The target, a bacterial protein with a THIF-type NAD/FAD binding fold: MRVIPYQQKLTSQNIMEIIKDYDIIVDGCDNFPTRYLVNDACVLAKKPNVHGSIFQFEGQATVFYPGKGPCYRCLYPEPPPADMAPSCQEAGVLGVLPGLIGVIQALETIKLILGKGDSLVGKLICFNTLGMEINTLKLKADPACPMCGEKPTIHSLIDYEEFCSLRAAAHAA

The starting design, an 82-residue minibinder: GSSSPRKFIFRDEATGSTIILELLDDGSAFVSVEADDDDDDEDDVLVELAAAIIAARVFNGGDMVILVNAEEFREILRRRRQ

Computed backbone of the complex, before any changes:
Amino acid sequence: MRVIPYQQKLTSQNIMEIIKDYDIIVDGCDNFPTRYLVNDACVLAKKPNVHGSIFQFEGQATVFYPGKGPCYRCLYPEPPPADMAPSCQEAGVLGVLPGLIGVIQALETIKLILGKGDSLVGKLICFNTLGMEINTLKLKADPACPMCGEKPTIHSLIDYEEFCSLRAAAHAA
Amino acid sequence: GSSSPRKFIFRDEATGSTIILELLDDGSAFVSVEADDDDDDEDDVLVELAAAIIAARVFNGGDMVILVNAEEFREILRRRRQ
Repeated sequence: MRVIPYQQKLTSQNIMEIIKDYDIIVDGCDNFPTRYLVNDACVLAKKPNVHGSIFQFEGQATVFYPGKGPCYRCLYPEPPPADMAPSCQEAGVLGVLPGLIGVIQALETIKLILGKGDSLVGKLICFNTLGMEINTLKLKADPACPMCGEKPTIHSLIDYEEFCSLRAAAHAA
Repeated sequence: GSSSPRKFIFRDEATGSTIILELLDDGSAFVSVEADDDDDDEDDVLVELAAAIIAARVFNGGDMVILVNAEEFREILRRRRQ
């Protein structure tokens, strides 16, 4: 029996202790610093990350499972430049899309619990609500990934606000 | 208005399970399920987990992190088979 009690933001300083007693992390964060924090923590802890993301009228879902497929950084080594794409927090969201992505995340979580069915590990579901189009893309782990690759350059949690700011600054130059 | 974290508690009377959703000021959320597996409806615990994940996505405005103890759910399901 467990209570998840915390009135606190996930940070580099607390996330490893917070997730210690849990086996599956379900991530639907709306900001890039938190998204990378959760990815990196899950890779270090070797725990599956059931990912769902929403941007305006589009949604994505996958399972990032350390050692079995790509992590978030395999797809997106760095966040987009702030001036070329708004953050998830700044973009509007169609009110029913969170429910749809949430159902997919719930199904993936249940499949992981039961050890049944085909996981989205190595696949990305892309849902476009304006055209009612659903596409499944194949994903591969990147051997050069800075987090989960063959020679990672990231060995511990970092300052994710700074990391996301450096990407924006480097692009502007 | 109120800038305090919001806590939503959902209780399933059939199973005695309690779903707790806490919304934080930064738009993140925590969801937990407290299961009481003494009930005849032990099959419903996964449905309740699914409902908690969906509710967190809908009510958090699209920003949440949910922590799941998979072994706790597997233990409940194993006891049902015995």

The site combines an exposed target strand with a neighbouring helix. The binder's fourth strand pairs with that strand, its residues 64 to 68 making backbone hydrogen bonds between target D23 and G28. Its first helix lies along the target helix from P98 to L114, and its second meets target D23 and I113. All structures are models, and whether a replacement strengthens, weakens or maintains binding is calculated, not measured. Each trial is compared with the reference, the best design so far.

Trial 1 combines F30Y, L49H and E72D, and predicted affinity is much lower. No reliable pose emerges. In the reference, binder F30 has no steady contact, L49 grazes target T109 and I113, and E72 forms a salt bridge with target R2. A polar histidine may suit that surface poorly, or the shorter aspartate may fall short, but the effects cannot be separated.

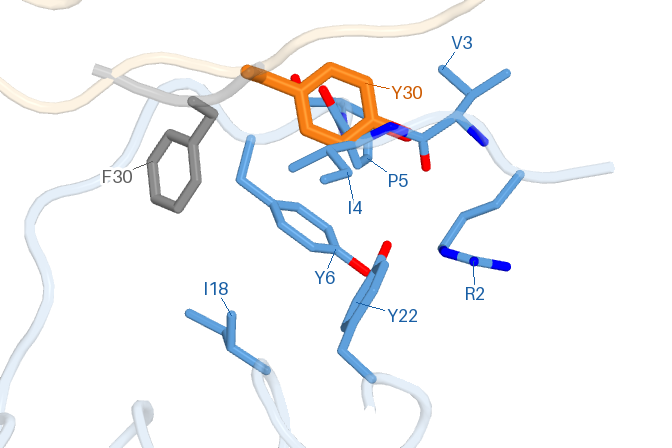
F30Y overlaid on the earlier pose near target Y6, I18 and Y22, with the old side chain gray, the new one orange and target residues blue. The close-ups each come from a single predicted structure, whose polar contacts are dashed; a bond that most other predictions lack is treated as absent in the text.

Trial 2 makes the replacement S3I, which is predicted to preserve binding. Neither serine nor isoleucine makes steady target contact from this loop. The reference stays.

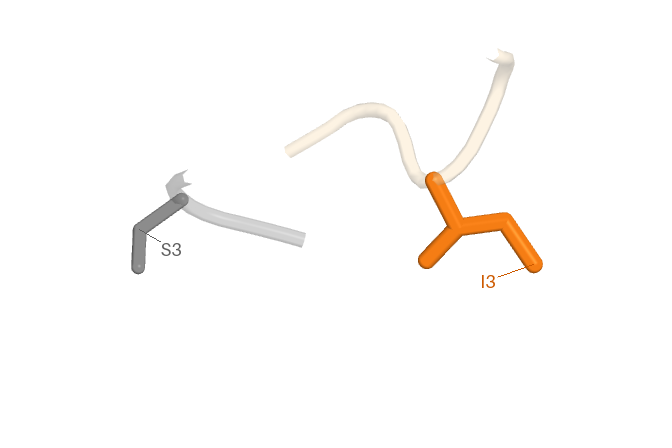
S3I, with the old binder overlaid on the new pose and no target residue close enough to draw.

In trial 3, R74F is predicted to impair binding, and the pose becomes uncertain. Binder R74, in the second helix, rests on target I113 and hydrogen-bonds to the backbone of L112 and I113. Carbonyls at a helix end welcome such a donor, and a phenyl ring cannot supply one, which probably explains the loss.

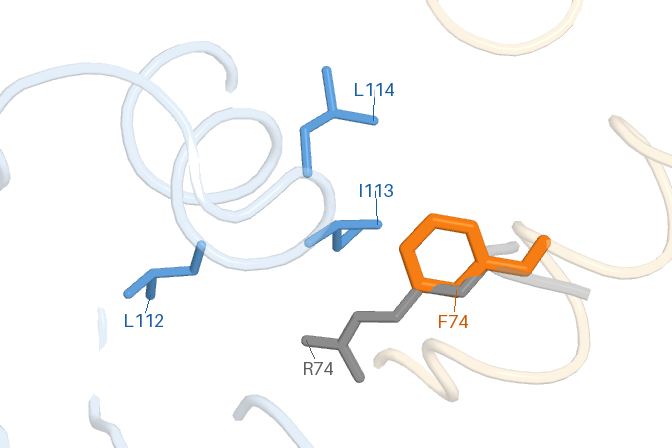
R74F beside target L112, I113 and L114.

Trial 4, A70Q, is predicted to bind worse, with no dependable pose. Binder A70 sits against target D23 and I24 while its backbone hydrogen-bonds to D23. A longer side chain may be hard to accommodate at so close an approach.

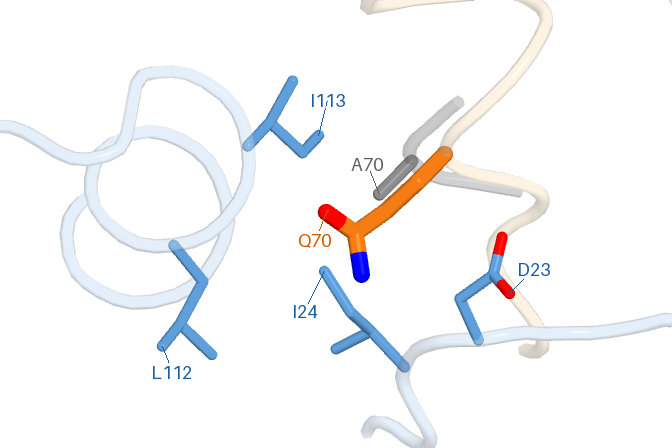
A70Q near target D23, I24 and I113.

Trial 5 introduces G61R, and predicted affinity is essentially unchanged. The loop glycine has no steady contact, and arginine only brushes target D30 and Q89. Binder D63 gains contact with target T34, while binder R57 loses target I54. The reference is retained.

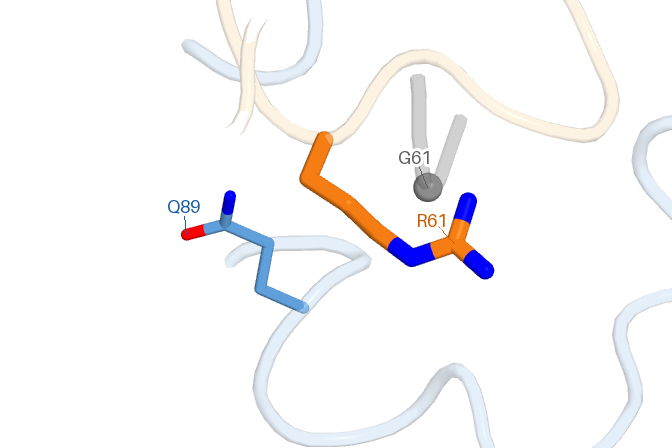
G61R near target Q89.

Together, S32E, D63F and L67M in trial 6 are predicted to diminish binding. The variant cannot be placed reliably. In the reference, binder S32 has no steady contact, D63 skims target G28, C29 and N31, and L67 packs against target Y22 and I25. Flexible methionine might fill that hydrophobic patch less well, though either other replacement could be responsible.

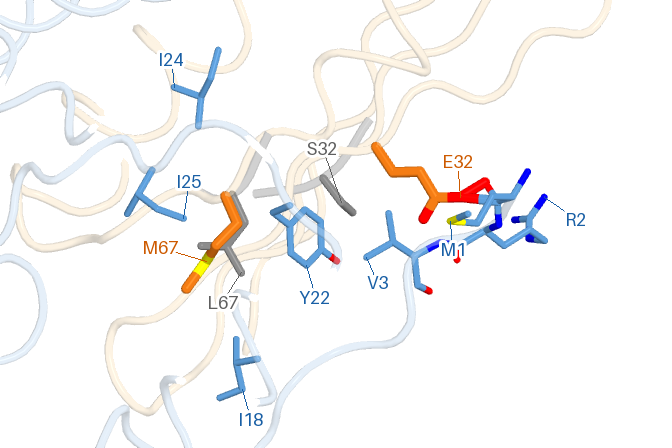
L67M and S32E near target R2, I18, Y22 and I25.

Trial 7 pairs G62M with I66Y and is predicted to bind far worse, leaving the pose unresolved. Binder G62 lies lightly against target G28 to D30, while I66 both packs against target V26 and pairs with its backbone. Either larger side chain could crowd the strands apart.

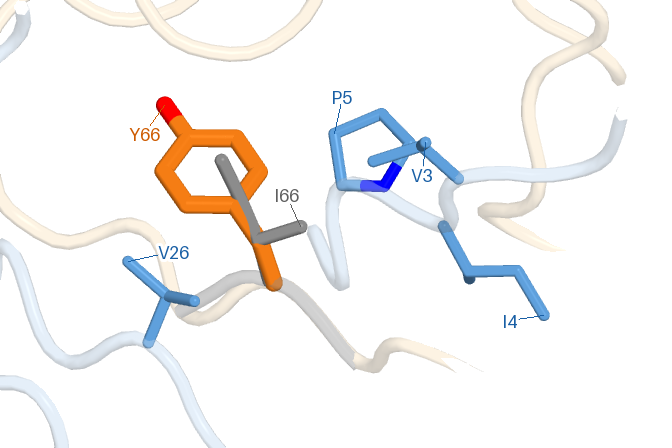
I66Y near target V3, I4, P5 and V26.

In trial 8, L24W and S28I are predicted to boost binding. On the binder's second strand, L24 touches target Q7, whereas W24 meets Y6. On the third, S28 has no steady partner, whereas I28 reaches target L10. Binder D26 also gains target Q8, and binder F30 gains target I18 and Y22, although the first helix loses some contacts. The larger hydrophobic side chains appear to bring more of the sheet against the target, with neither earning the credit alone. This variant becomes the reference.

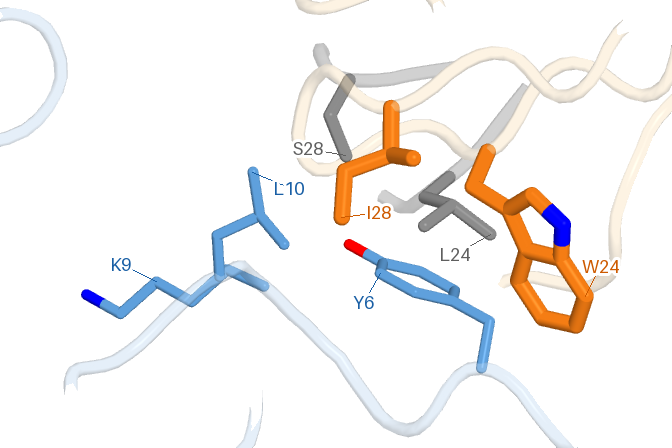
S28I and L24W near target Y6, K9 and L10, with the old binder overlaid on the new pose.

Trial 9 adds K7R, M64V and V65T, and predicted affinity is higher. Binder position 7 has no steady contact either way, and V64 keeps methionine's backbone bonds to target G28 and C29. At binder position 65, valine packs against target L10, C29 and V38. Threonine, similar in shape but bearing a hydroxyl, keeps only L10 of these and hydrogen-bonds to target D27. That bond may help, but it is not tested alone. All three replacements enter the reference.

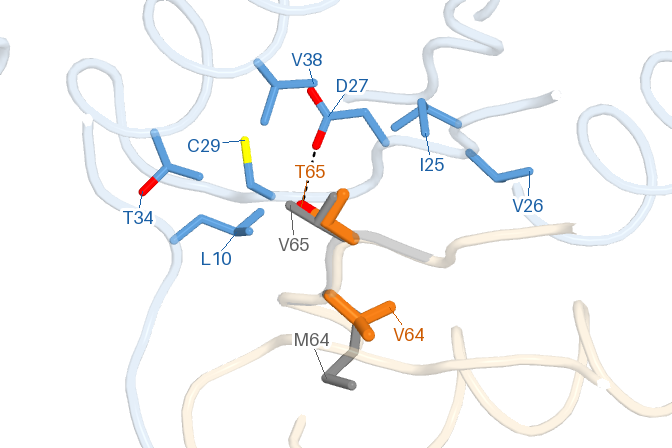
V65T and M64V near target L10, D27, C29 and V38.

N69V, in trial 10, is predicted to impair binding severely, and no trustworthy pose is found. Binder N69 links the fourth strand to the second helix and hydrogen-bonds to the backbone of target D21. Valine's side chain cannot make that bond, and its branching may suit the turn poorly.

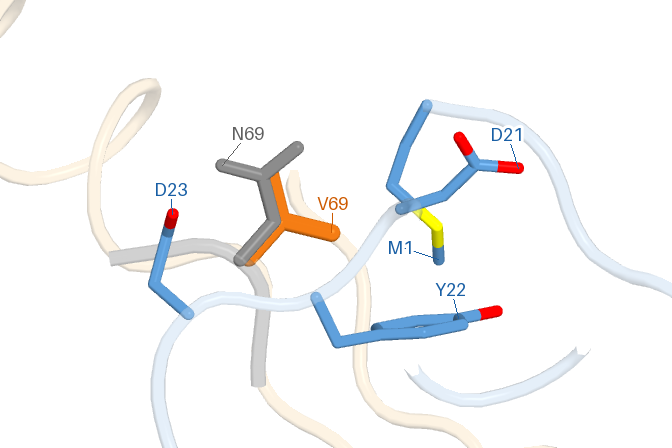
N69V near target D21, Y22 and D23.

With V64T and A70L in trial 11, predicted affinity is far lower. Binder T64 keeps the backbone bond to target G28 but loses the one to C29. Binder L70 retains alanine's contacts and adds target I113, yet binder E71 loses its bond to target D23, and R74 its bonds to target L112 and I113. Leucine may wedge the second helix away, consistent with A70Q, although V64T could contribute.

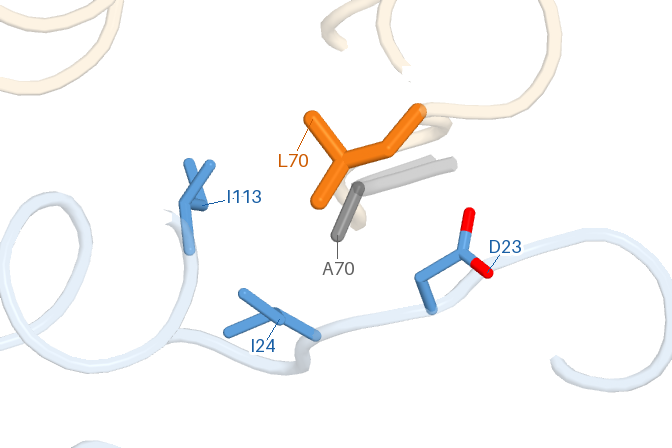
A70L among target D23, I24 and I113.

Trial 12 makes the replacement N69P, which is predicted to improve binding. Proline gives up the bond to target D21 and lies against Y22. Binder V68 and E71 gain contact with target I24 and D23 respectively, while L67 loses target I19. Since valine and proline both lack asparagine's amide, the missing bond cannot alone explain trial 10. More likely, proline's ring favors the backbone shape needed to start the helix. P69 joins the reference.

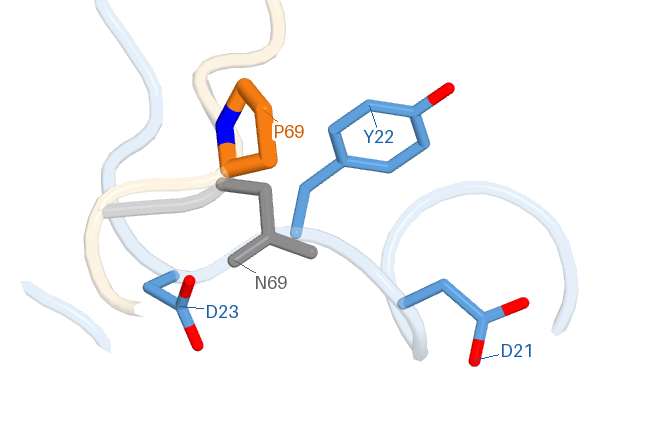
N69P near target D21, Y22 and D23.

Trial 13 combines G61R and V68I, with little change in predicted affinity. Binder G61 now grazes target G92 and P98, but arginine finds no steady partner. Binder I68 keeps valine's backbone bonds to target D23 and I24 and extends its packing from I24 to V26 and T109. The extra contact brings no evident gain, and the reference stands.

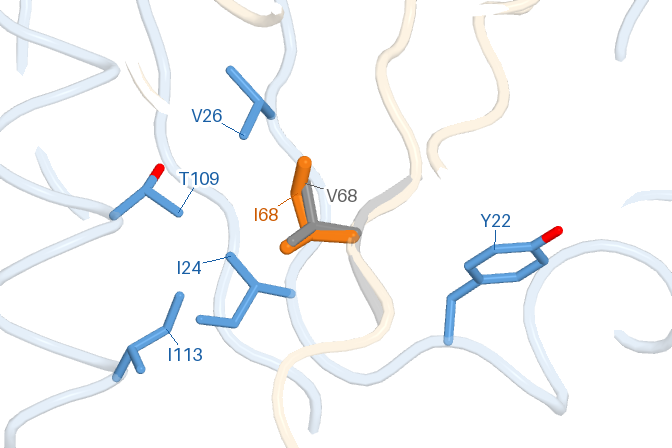
V68I among target I24, V26, T109 and I113.

In trial 14, R57E is predicted to diminish binding sharply. Binder R57 reaches from the first helix across target G28, P98 and G102 and hydrogen-bonds to Q105. Glutamate holds none of these contacts, the pose shifts, and binder V64 loses its bond to target C29. Shorter and oppositely charged, glutamate seems unable to replace arginine's reach and hydrogen-bond donors.

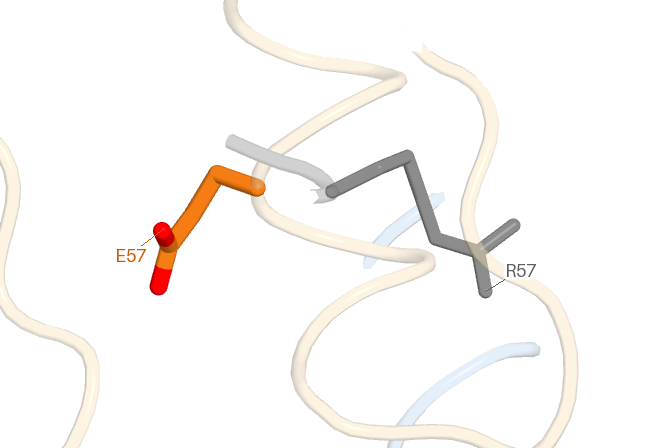
R57E, with the old binder overlaid on the new pose and no target residue near enough to show.

Trial 15, D26N with V68I, is predicted to bind about as well as the reference, which is kept. Binder D26 touches target Q8 and K9, whereas asparagine keeps Q8 and hydrogen-bonds to its backbone. I68 again adds target V26 and T109, while binder I28 loses target K9 and E71 stops packing against target D23. Gains and losses may cancel.

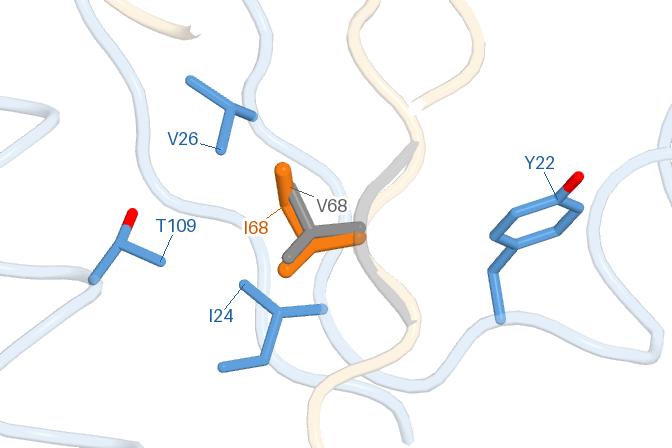
V68I beside target Y22, I24, V26 and T109.

Trial 16 introduces L46Y and F73W, and the variant is predicted to bind much worse. Binder L46 covers target I110, I113 and L114, but tyrosine loses I113. Binder W73, like phenylalanine, touches I113, and binder E71 now lies close to the like-charged target D23. The larger side chains may fit this helix end poorly, though their separate effects are unknown.

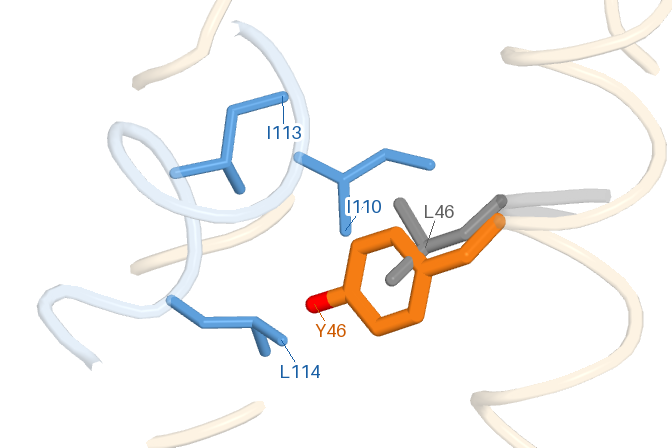
L46Y against target I110, I113 and L114.

The best design comes from trial 12 and carries K7R, L24W, S28I, M64V, V65T and N69P. Its interface is modelled with confidence, and its predicted affinity is far higher than the starting design's.

Its sequence: GSSSPRRFIFRDEATGSTIILELWDDGIAFVSVEADDDDDDEDDVLVELAAAIIAARVFNGGDVTILVPAEEFREILRRRRQ

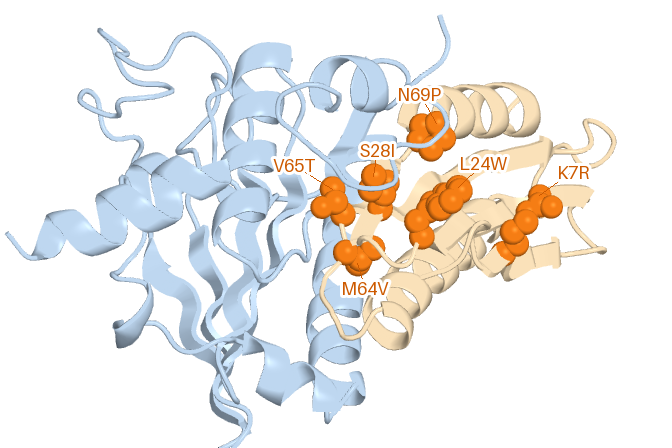
The final complex, with the target pale blue, the binder pale orange and side chains that differ from the start as orange spheres.

For this target, the predictions favor a binder strand at positions 64 to 68 paired with target D23 to C29, with aliphatic I66 and L67 against target V26, Y22 and I25. They favor proline at binder position 69 and a small residue at 70. Arginine suits binder position 57, reaching target Q105, and 74, bonding to the backbone at target L112 and I113. Binder L46, I53, I54 and F73 provide hydrophobic cover along that target helix, while W24, I28 and F30 extend the interface over target Q8 to L10, I18 and Y22.

The predictions argue against R57E, R74F, N69V and A70Q. Extra bulk at binder positions 46, 62, 66 and 73 also looks risky, although it is tested only in combinations. The replacements tried at binder positions 3, 26, 61 and 68 offer no predicted gain, even where they add contacts.